Client: What is the starting design, and how does it sit on its target?

Consultant: It is a 93-residue minibinder for the CUB domain of human low-density lipoprotein receptor-related protein 3, and the predictions cannot place it reliably. All structures and binding effects here are computed, and only experiments could confirm them.

Client: These are the sequences.

Target: CSGKLEQHTERRGVIYSPAWPLNYPPGTNCSWYIQGDRGDMITISFRNFDVEESHQCSLDWLLLGPAAPPRQEAFRLCGSAIPPAFISARDHVWIFFHSDASSSGQAQGFRLSYIRG

Starting binder: QLARIFREVRRIARRGDADAADRELARLLTENGYRVELLMEAPGEASRYEDNPYFTSAEEYLRKLRPIERLLEAGQPVVFWFKGSLYRIARRQ

A model of the two together, with the target as the first chain:
């Protein structure tokens, strides 16, 4: 998560927050890109999710969407409830994780799996 | 069920009336036993009409909706990114 984009082209895979299964460190920016084949949809499911809660997920957050920031308005996720499955009708998904410098270091982060087809 | 709904919405969207397509999606989902919430509108007009420029047929598109239907039938809500807009869909209780 040192500002490098991690590209995923497999039909299925797993993505972890930094330091998984340990708690994620403060002050990180991580990017992932899932590229499918023409006509694919991409389904993302969460097995684990604990991202430190904040007002409007303004501090620590996970973002899923069809476009790279900053153009994407946030469907940001935080808190400890397992998110619903996220499904993209496009053949790709951008995934971004941000932990603020003020993060407590007490939340574990996430484990998600994806399937394209 | 879901495939039929999205086929109709896709037909309306091709006419270039994106607002009508969004309204019809919500209406058809509600009529067919789903609860739908628009979480985020697409930021631009062009992205609202194109989900995947490489879909080769409506049948292929509709077949790929089956996993979504399975989740909904199992009582699980889904968040669905469609035509640049983001929806939360669940079976109505």
């Amino acid at each position: 998560c040192s500002g490098k984009l991690e590209q995923h082209t497999e039909r299925r895979g797993v993505i972890y927050s930094p330091a998984w299964p340990l708690n994620y460190p403060p002050g990180t920016n991580c990017s992932w890109y899932i590229q499918g084949d023409r006509g694919d949809m991409i389904t993302i499911s969460f097995r684990n999710f604990d991202v430190e809660e904040s007002h409007q997920c303004s501090l620590d957050w996970l973002l899923l969407g069809p476009a790279a920031p900053p153009r994407q308005e946030a469907f940001r996720l935080c808190g400890s409830a397992i998110p619903p499955a996220f499904i993209s009708a496009r053949d790709h998904v951008w995934i971004f994780f941000h932990s603020d410098a003020s993060s407590s270091g007490q939340a574990q982060g996430f484990r998600l799996s994806y399937i394209r087809g | 069920q879901l495939a039929r709904i999205f086929r109709e919405v896709r037909r309306i969207a091709r006419r270039g009336d994106a607002d009508a397509a969004d309204r019809e999606l919500a209406r058809l989902l509600t009529e067919n036993g789903y609860r739908v919430e628009l979480l985020m509108e697409a930021p631009g007009e062009a992205s609202r009409y194109e989900d995947n420029p490489y879909f080769t047929s409506a049948e292929e598109y509709l077949r790929k909706l089956r996993p979504i239907e399975r989740l909904l039938e199992a009582g699980q809500p889904v968040v669905f990114w469609f035509k640049g807009s983001l929806y939360r869909i669940a079976r109505r209780q």

What does R48E, in a binder loop, do?

Consultant: Predicted affinity is essentially unchanged. With either charge, the binder's position remains uncertain, so there are no contacts to interpret. The starting design stays as the baseline, the best design so far.

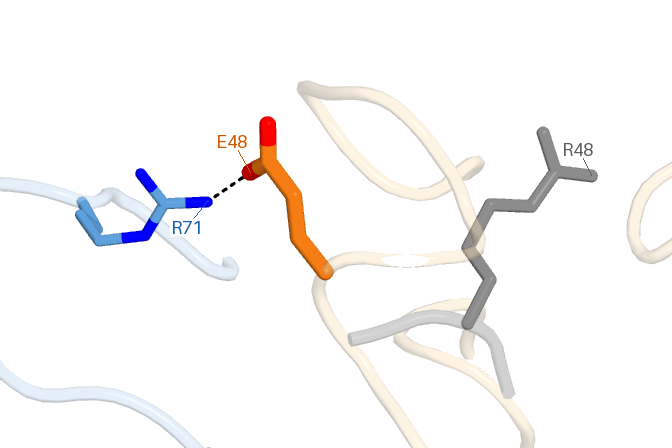
R48E near target R71, with the old binder overlaid on the new pose; the old side chain is gray, the new one orange and the target's residues blue. Only one of the repeated predictions is pictured each time, with dashes for its possible hydrogen bonds; the text goes by what most predictions agree on, which may be fewer bonds.

Client: And V78M, in the binder's second strand?

Consultant: This variant is predicted to bind worse and is dropped. Methionine suits strands less well than branched valine, which may matter, but neither design docks clearly enough to show a cause.

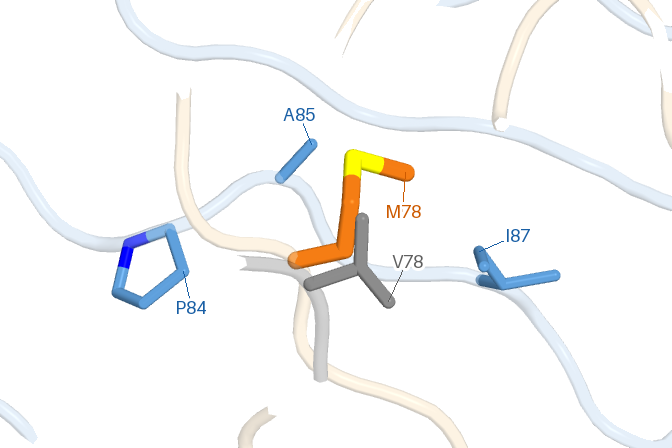
V78M with target P84, A85 and I87.

Client: What about K64L, in the third helix?

Consultant: Predicted affinity increases, making this the new baseline. A defined pose emerges, with the leucine against target M41 and I87. Those side chains form a hydrophobic patch, which probably welcomes leucine more than a charged lysine.

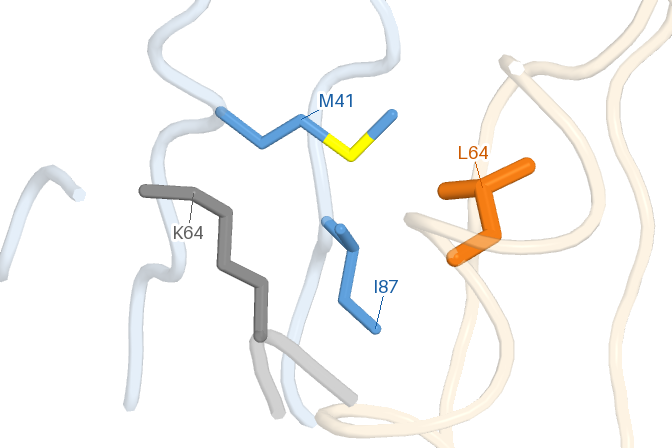
K64L beside target M41 and I87, with the old binder overlaid on the new pose.

Client: How does F80M, in the second strand, fare?

Consultant: It is predicted to weaken binding sharply, so F80 stays. The phenylalanine only grazes target I87, yet with methionine the defined pose disappears. So light a contact hardly explains that; the ring may instead support the binder's own fold.

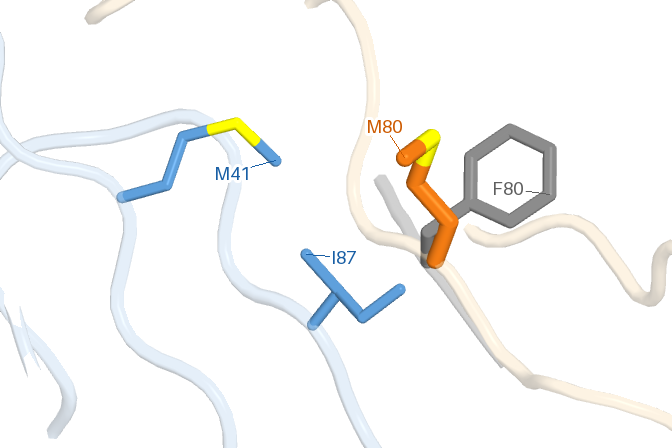
F80M with target M41 and I87.

Client: What does R48E do now that the binder has L64?

Consultant: Here it is predicted to improve binding, and it is kept. R48 has no lasting target contact, whereas E48 forms a backbone hydrogen bond with target R90. Binder Y49, E60 and P67 also settle against target P66, A89 and M41, respectively. Removing a positive charge near the target's arginines plausibly helps, though apparently only once the binder has a foothold.

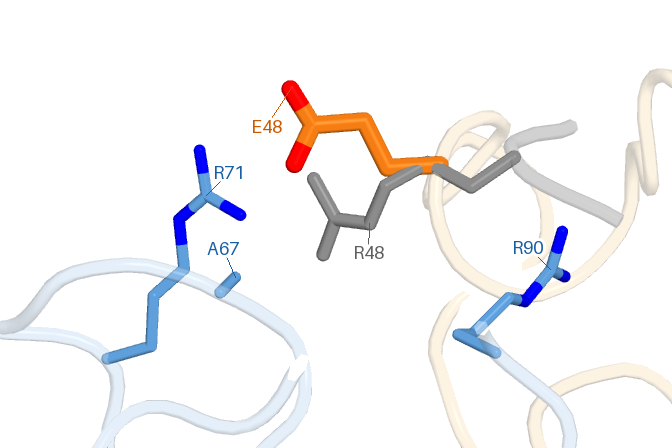
R48E with target A67, R71 and R90.

Client: What about L39F, R63E and V79F together?

Consultant: Predicted affinity decreases steeply, and the baseline stands. In the baseline, binder L39 touches target F75, while R63 lies against target M41 and hydrogen-bonds to the backbone of G39. Binder V79 contacts target F75, P84 and F86, and pairs backbone to backbone with A85 and I87, as strands do in a sheet. The variant has no reliable placement. Crowding by the new rings or the charge reversal could be responsible.

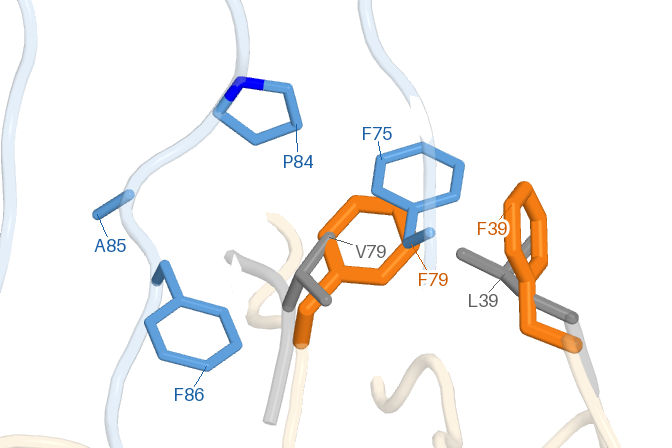
V79F and L39F with target F75, P84, A85 and F86.

Client: And D22M, V79L and W81F?

Consultant: The combination is predicted to bind better and becomes the baseline. Position 22, in the second helix, stays off the interface. L79 keeps the strand pairing and target P84 and F86, but leaves F75. The smaller ring at 81 retains target P66 and F86 while releasing E73 and A74. The pose shifts, giving binder N52 and P53 backbone hydrogen bonds with target R90. No single swap can be credited.

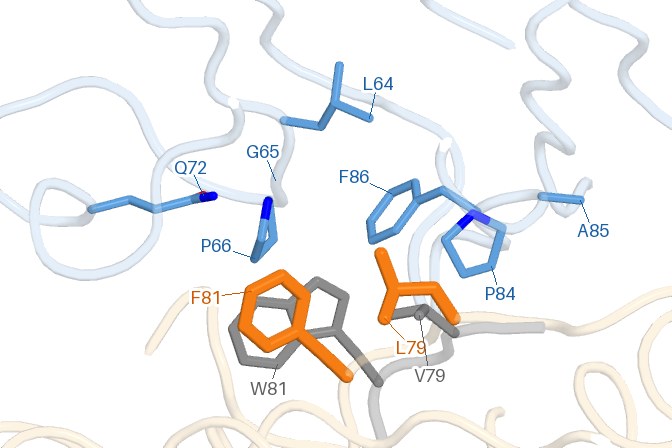
W81F and V79L with target L64, G65, P66, Q72, P84, A85 and F86.

Client: How about E60I, F80I and L86A?

Consultant: They are predicted to impair binding severely and are discarded. Binder E60, in the third helix, forms a salt bridge with target R90; isoleucine cannot, and rests against A89 instead. Binder I80 is still a marginal contact, and A86 still reaches target F75, but the pose moves. The lost charge pair may contribute, as may poorer packing within the binder.

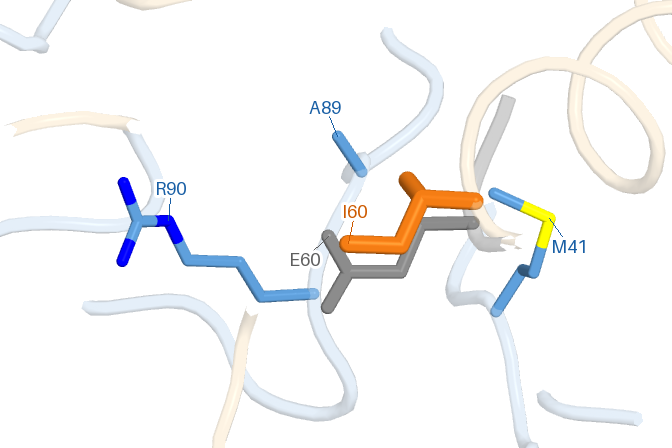
E60I with target M41, A89 and R90.

Client: What happens with F81K alone?

Consultant: This variant is predicted to bind much worse, so F81 remains. The ring nestles against target P66 and F86, whereas lysine merely brushes P66 and I87. Binder Y54 also loses target Q72. A flexible, charged side chain seems a poor substitute on this nonpolar surface.

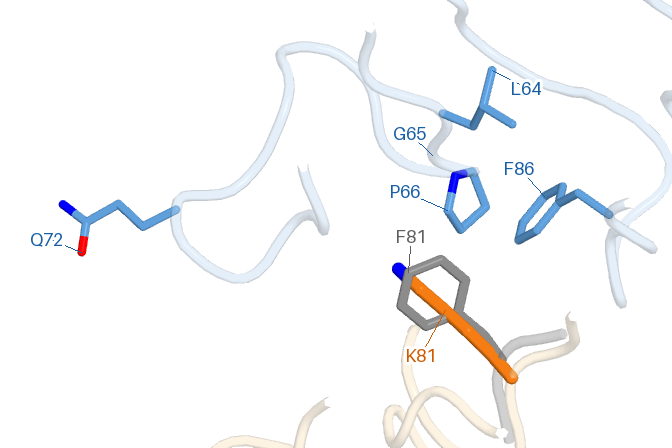
F81K with target L64, G65, P66, Q72 and F86.

Client: And L71F, in the third helix?

Consultant: Predicted binding stays about level, as does the baseline. Both side chains touch target A85 and I87, and phenylalanine also reaches T43. There seems to be room for a ring, but the added contact brings no evident benefit.

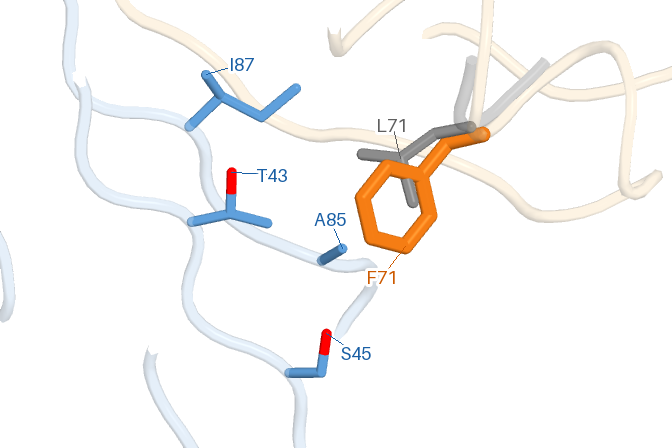
L71F with target T43, S45, A85 and I87.

Client: What do E41P, E50P and S57D do?

Consultant: Together they are predicted to strengthen binding, and they carry forward. Positions 41 and 57 have no persistent target contact before or after. E50 only skims target R90, while P50 makes a backbone hydrogen bond with it. As the pose shifts, binder P43 meets target Q72, and Y49 contacts E73 and hydrogen-bonds to R90, though binder N52 and P53 lose their bonds to R90. The prolines may stiffen the loop in a useful shape, but their effect is not isolated.

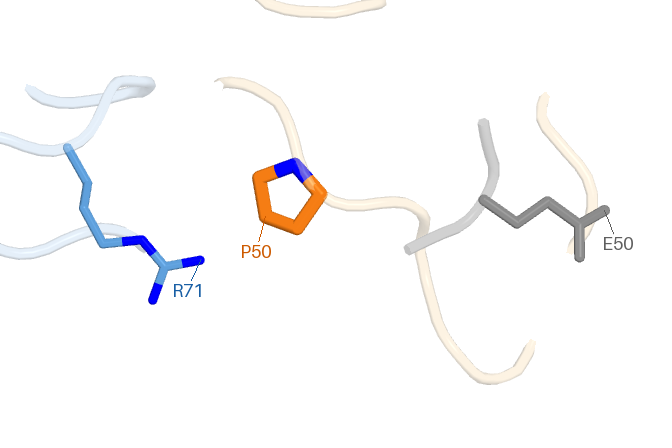
E50P near target R71, with the old binder overlaid on the new pose.

Client: What about E48L with E60D?

Consultant: A large decrease in predicted affinity rules this pair out. Binder E48 now hydrogen-bonds to target Q72, and leucine, lacking a polar tip, loses touch with the target. D60 gains a salt bridge to target R90, but the pose shifts and the new contacts of binder P43 and Y49 vanish. That bridge apparently cannot offset the disturbed loop.

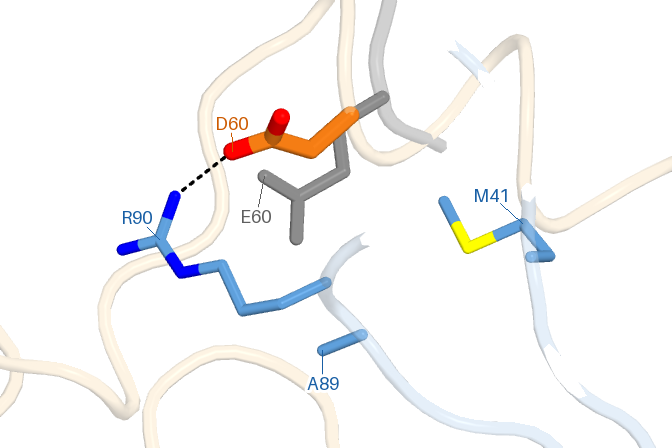
E60D with target M41, A89 and R90.

Client: And E45Y with N52D, both in that loop?

Consultant: The pair is predicted to bind far worse and is not kept. Y45 reaches target R71, where E45 has no stable contact. N52 lies against target R90, while D52 bonds to it through the backbone and forms a salt bridge with R71. But the binder moves, and its Y49 loses target E73 and the hydrogen bond to R90, while Y54 loses R38. Those losses may outweigh the gains.

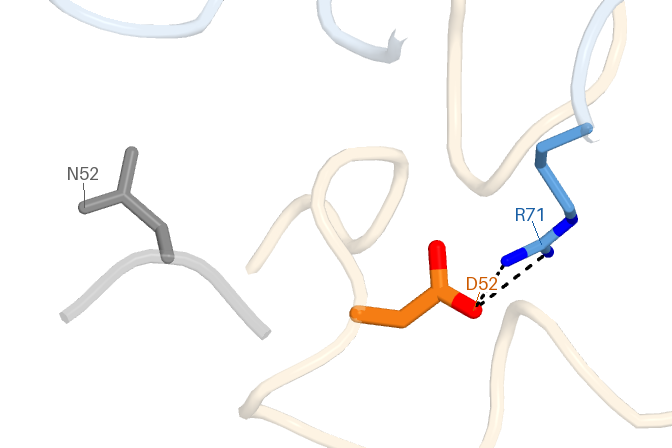
N52D near target R71, with the old binder overlaid on the new pose.

Client: How do L71H and L79V fare?

Consultant: Predicted affinity increases, and both enter the baseline. H71 keeps target I87 but gives up A85. Valine, back at 79, preserves the strand pairing and touches target F75 and P84, though no longer F86. In the loop, binder P43 and S47 gain target E73, and E48 gains R71. Both swapped residues touch less of the target, so the benefit may come from the loop's fit or valine's preference for strands.

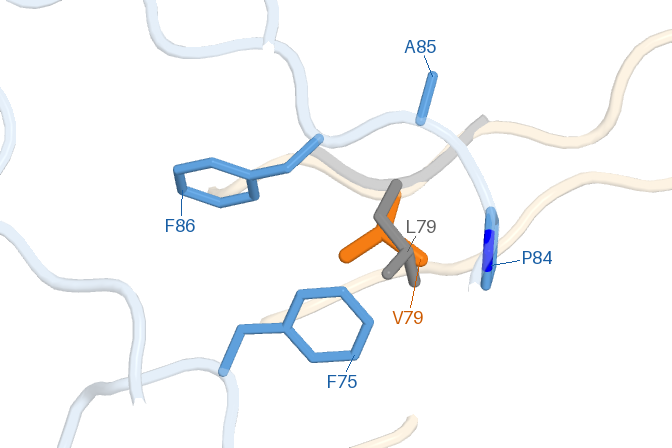
L79V with target F75, P84, A85 and F86.

Client: What about L39H, in the first strand?

Consultant: It is predicted to weaken binding greatly, so L39 stays. Leucine just grazes target F75, histidine makes no regular contact, and binder P43 loses target Q72 and E73. The direct contact seems too slight to explain this; a more polar residue may unsettle the binder's packing and the loop that follows.

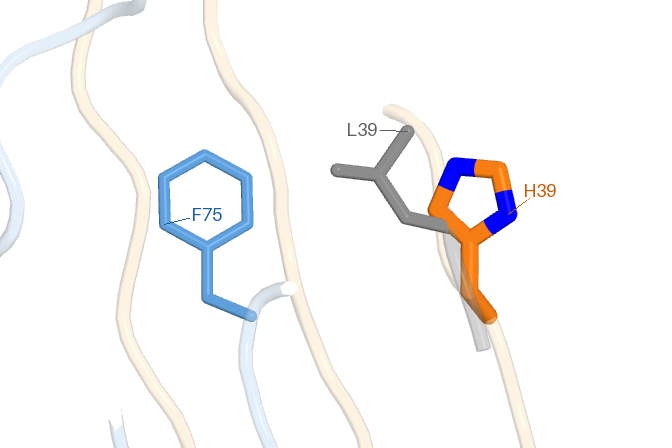
L39H with target F75.

Client: And E48D with P50S?

Consultant: This variant is predicted to bind considerably worse, leaving the baseline in place. E48 lies against target R71 and has a backbone hydrogen bond with E73, despite their like charges. The shorter D48 makes a salt bridge with R71, and its backbone bond goes to R90 instead. S50 gives up proline's contact with target P66 and its hydrogen bond to R90. A looser, rearranged loop is a plausible cause.

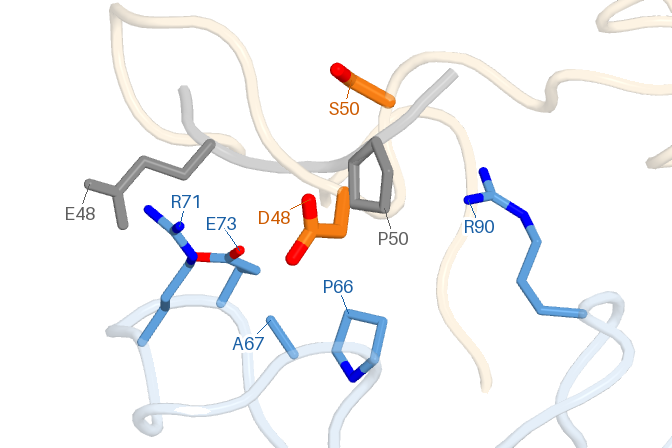
E48D and P50S with target P66, A67, R71, E73 and R90, the old binder overlaid on the new pose.

Client: What do S47I and E60Q do?

Consultant: They are predicted to impair binding markedly and are dropped. Binder S47 hydrogen-bonds to target E73, whereas isoleucine has no hydroxyl and leans on Q72. Neutral Q60 replaces the salt bridge to target R90 with a hydrogen bond to the backbone of A89. Binder P43 also loses target Q72 and E73. Either swap could account for the decline.

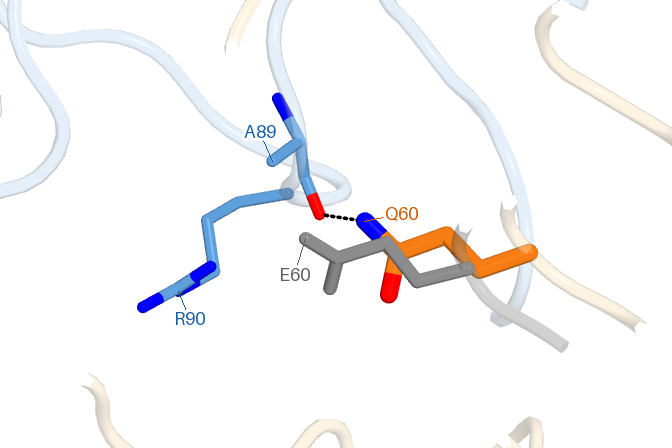
E60Q with target A89 and R90.

Client: And D51E with N52K?

Consultant: Predicted affinity decreases substantially, so neither is kept. The longer E51 turns a glancing contact with target R90 into a salt bridge, but K52 loses asparagine's contact with R90, perhaps through charge repulsion. Binder S47 and E48 also lose their hydrogen bonds with target E73.

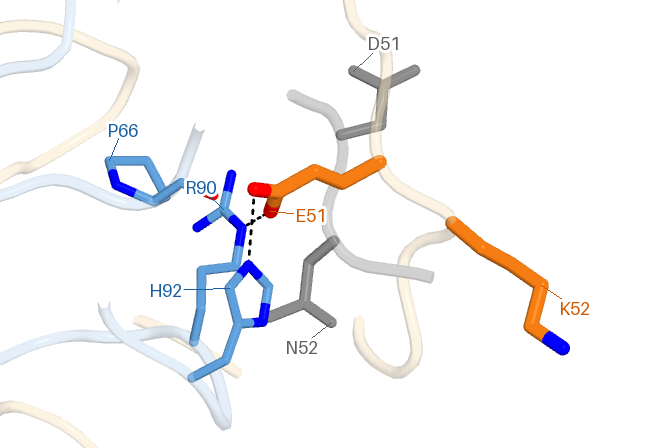
D51E and N52K with target P66, R90 and H92, the old binder overlaid on the new pose.

Client: Which design is best overall?

Consultant: The one with D22M, E41P, R48E, E50P, S57D, K64L, L71H and W81F. It is predicted to bind far better than the start, with a confidently modelled interface.

Final binder: QLARIFREVRRIARRGDADAAMRELARLLTENGYRVELLMPAPGEASEYPDNPYFTDAEEYLRLLRPIERHLEAGQPVVFFFKGSLYRIARRQ

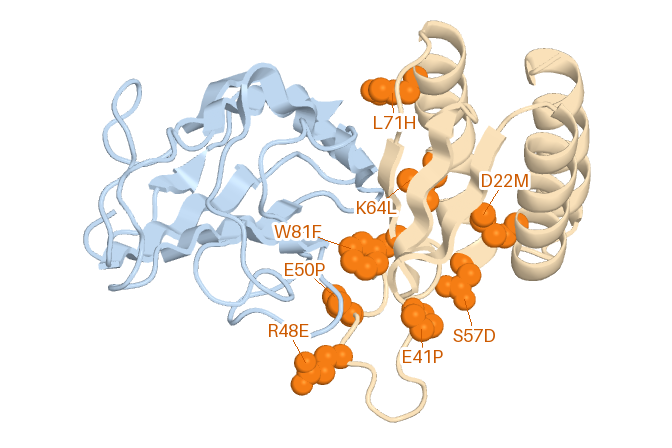
The final complex, with the target pale blue, the binder pale orange and side chains that differ from the start as orange spheres.

Client: So what does this target want from a binder?

Consultant: The predictions favor a strand that pairs with target A85 and I87, with valine or leucine at binder 79 and an aromatic at 81 against target F86. They favor nonpolar helix residues, binder L64 and P67, over the patch around target M41 and I87. Beside these, binder R63 bonds to the backbone of target G39, and E60 pairs with R90. In the loop, they favor binder S47, E48, Y49, P50 and N52, fitted against target P66, R71, E73 and R90, although several are only assessed alongside other swaps.

They disfavor lysine at binder 64 or 81, histidine at 39 and methionine at 80, even though those last two positions hardly reach the target. They also caution against chasing salt bridges to the target's arginines: several variants gain one, disturb the loop's existing contacts and are predicted to bind much worse.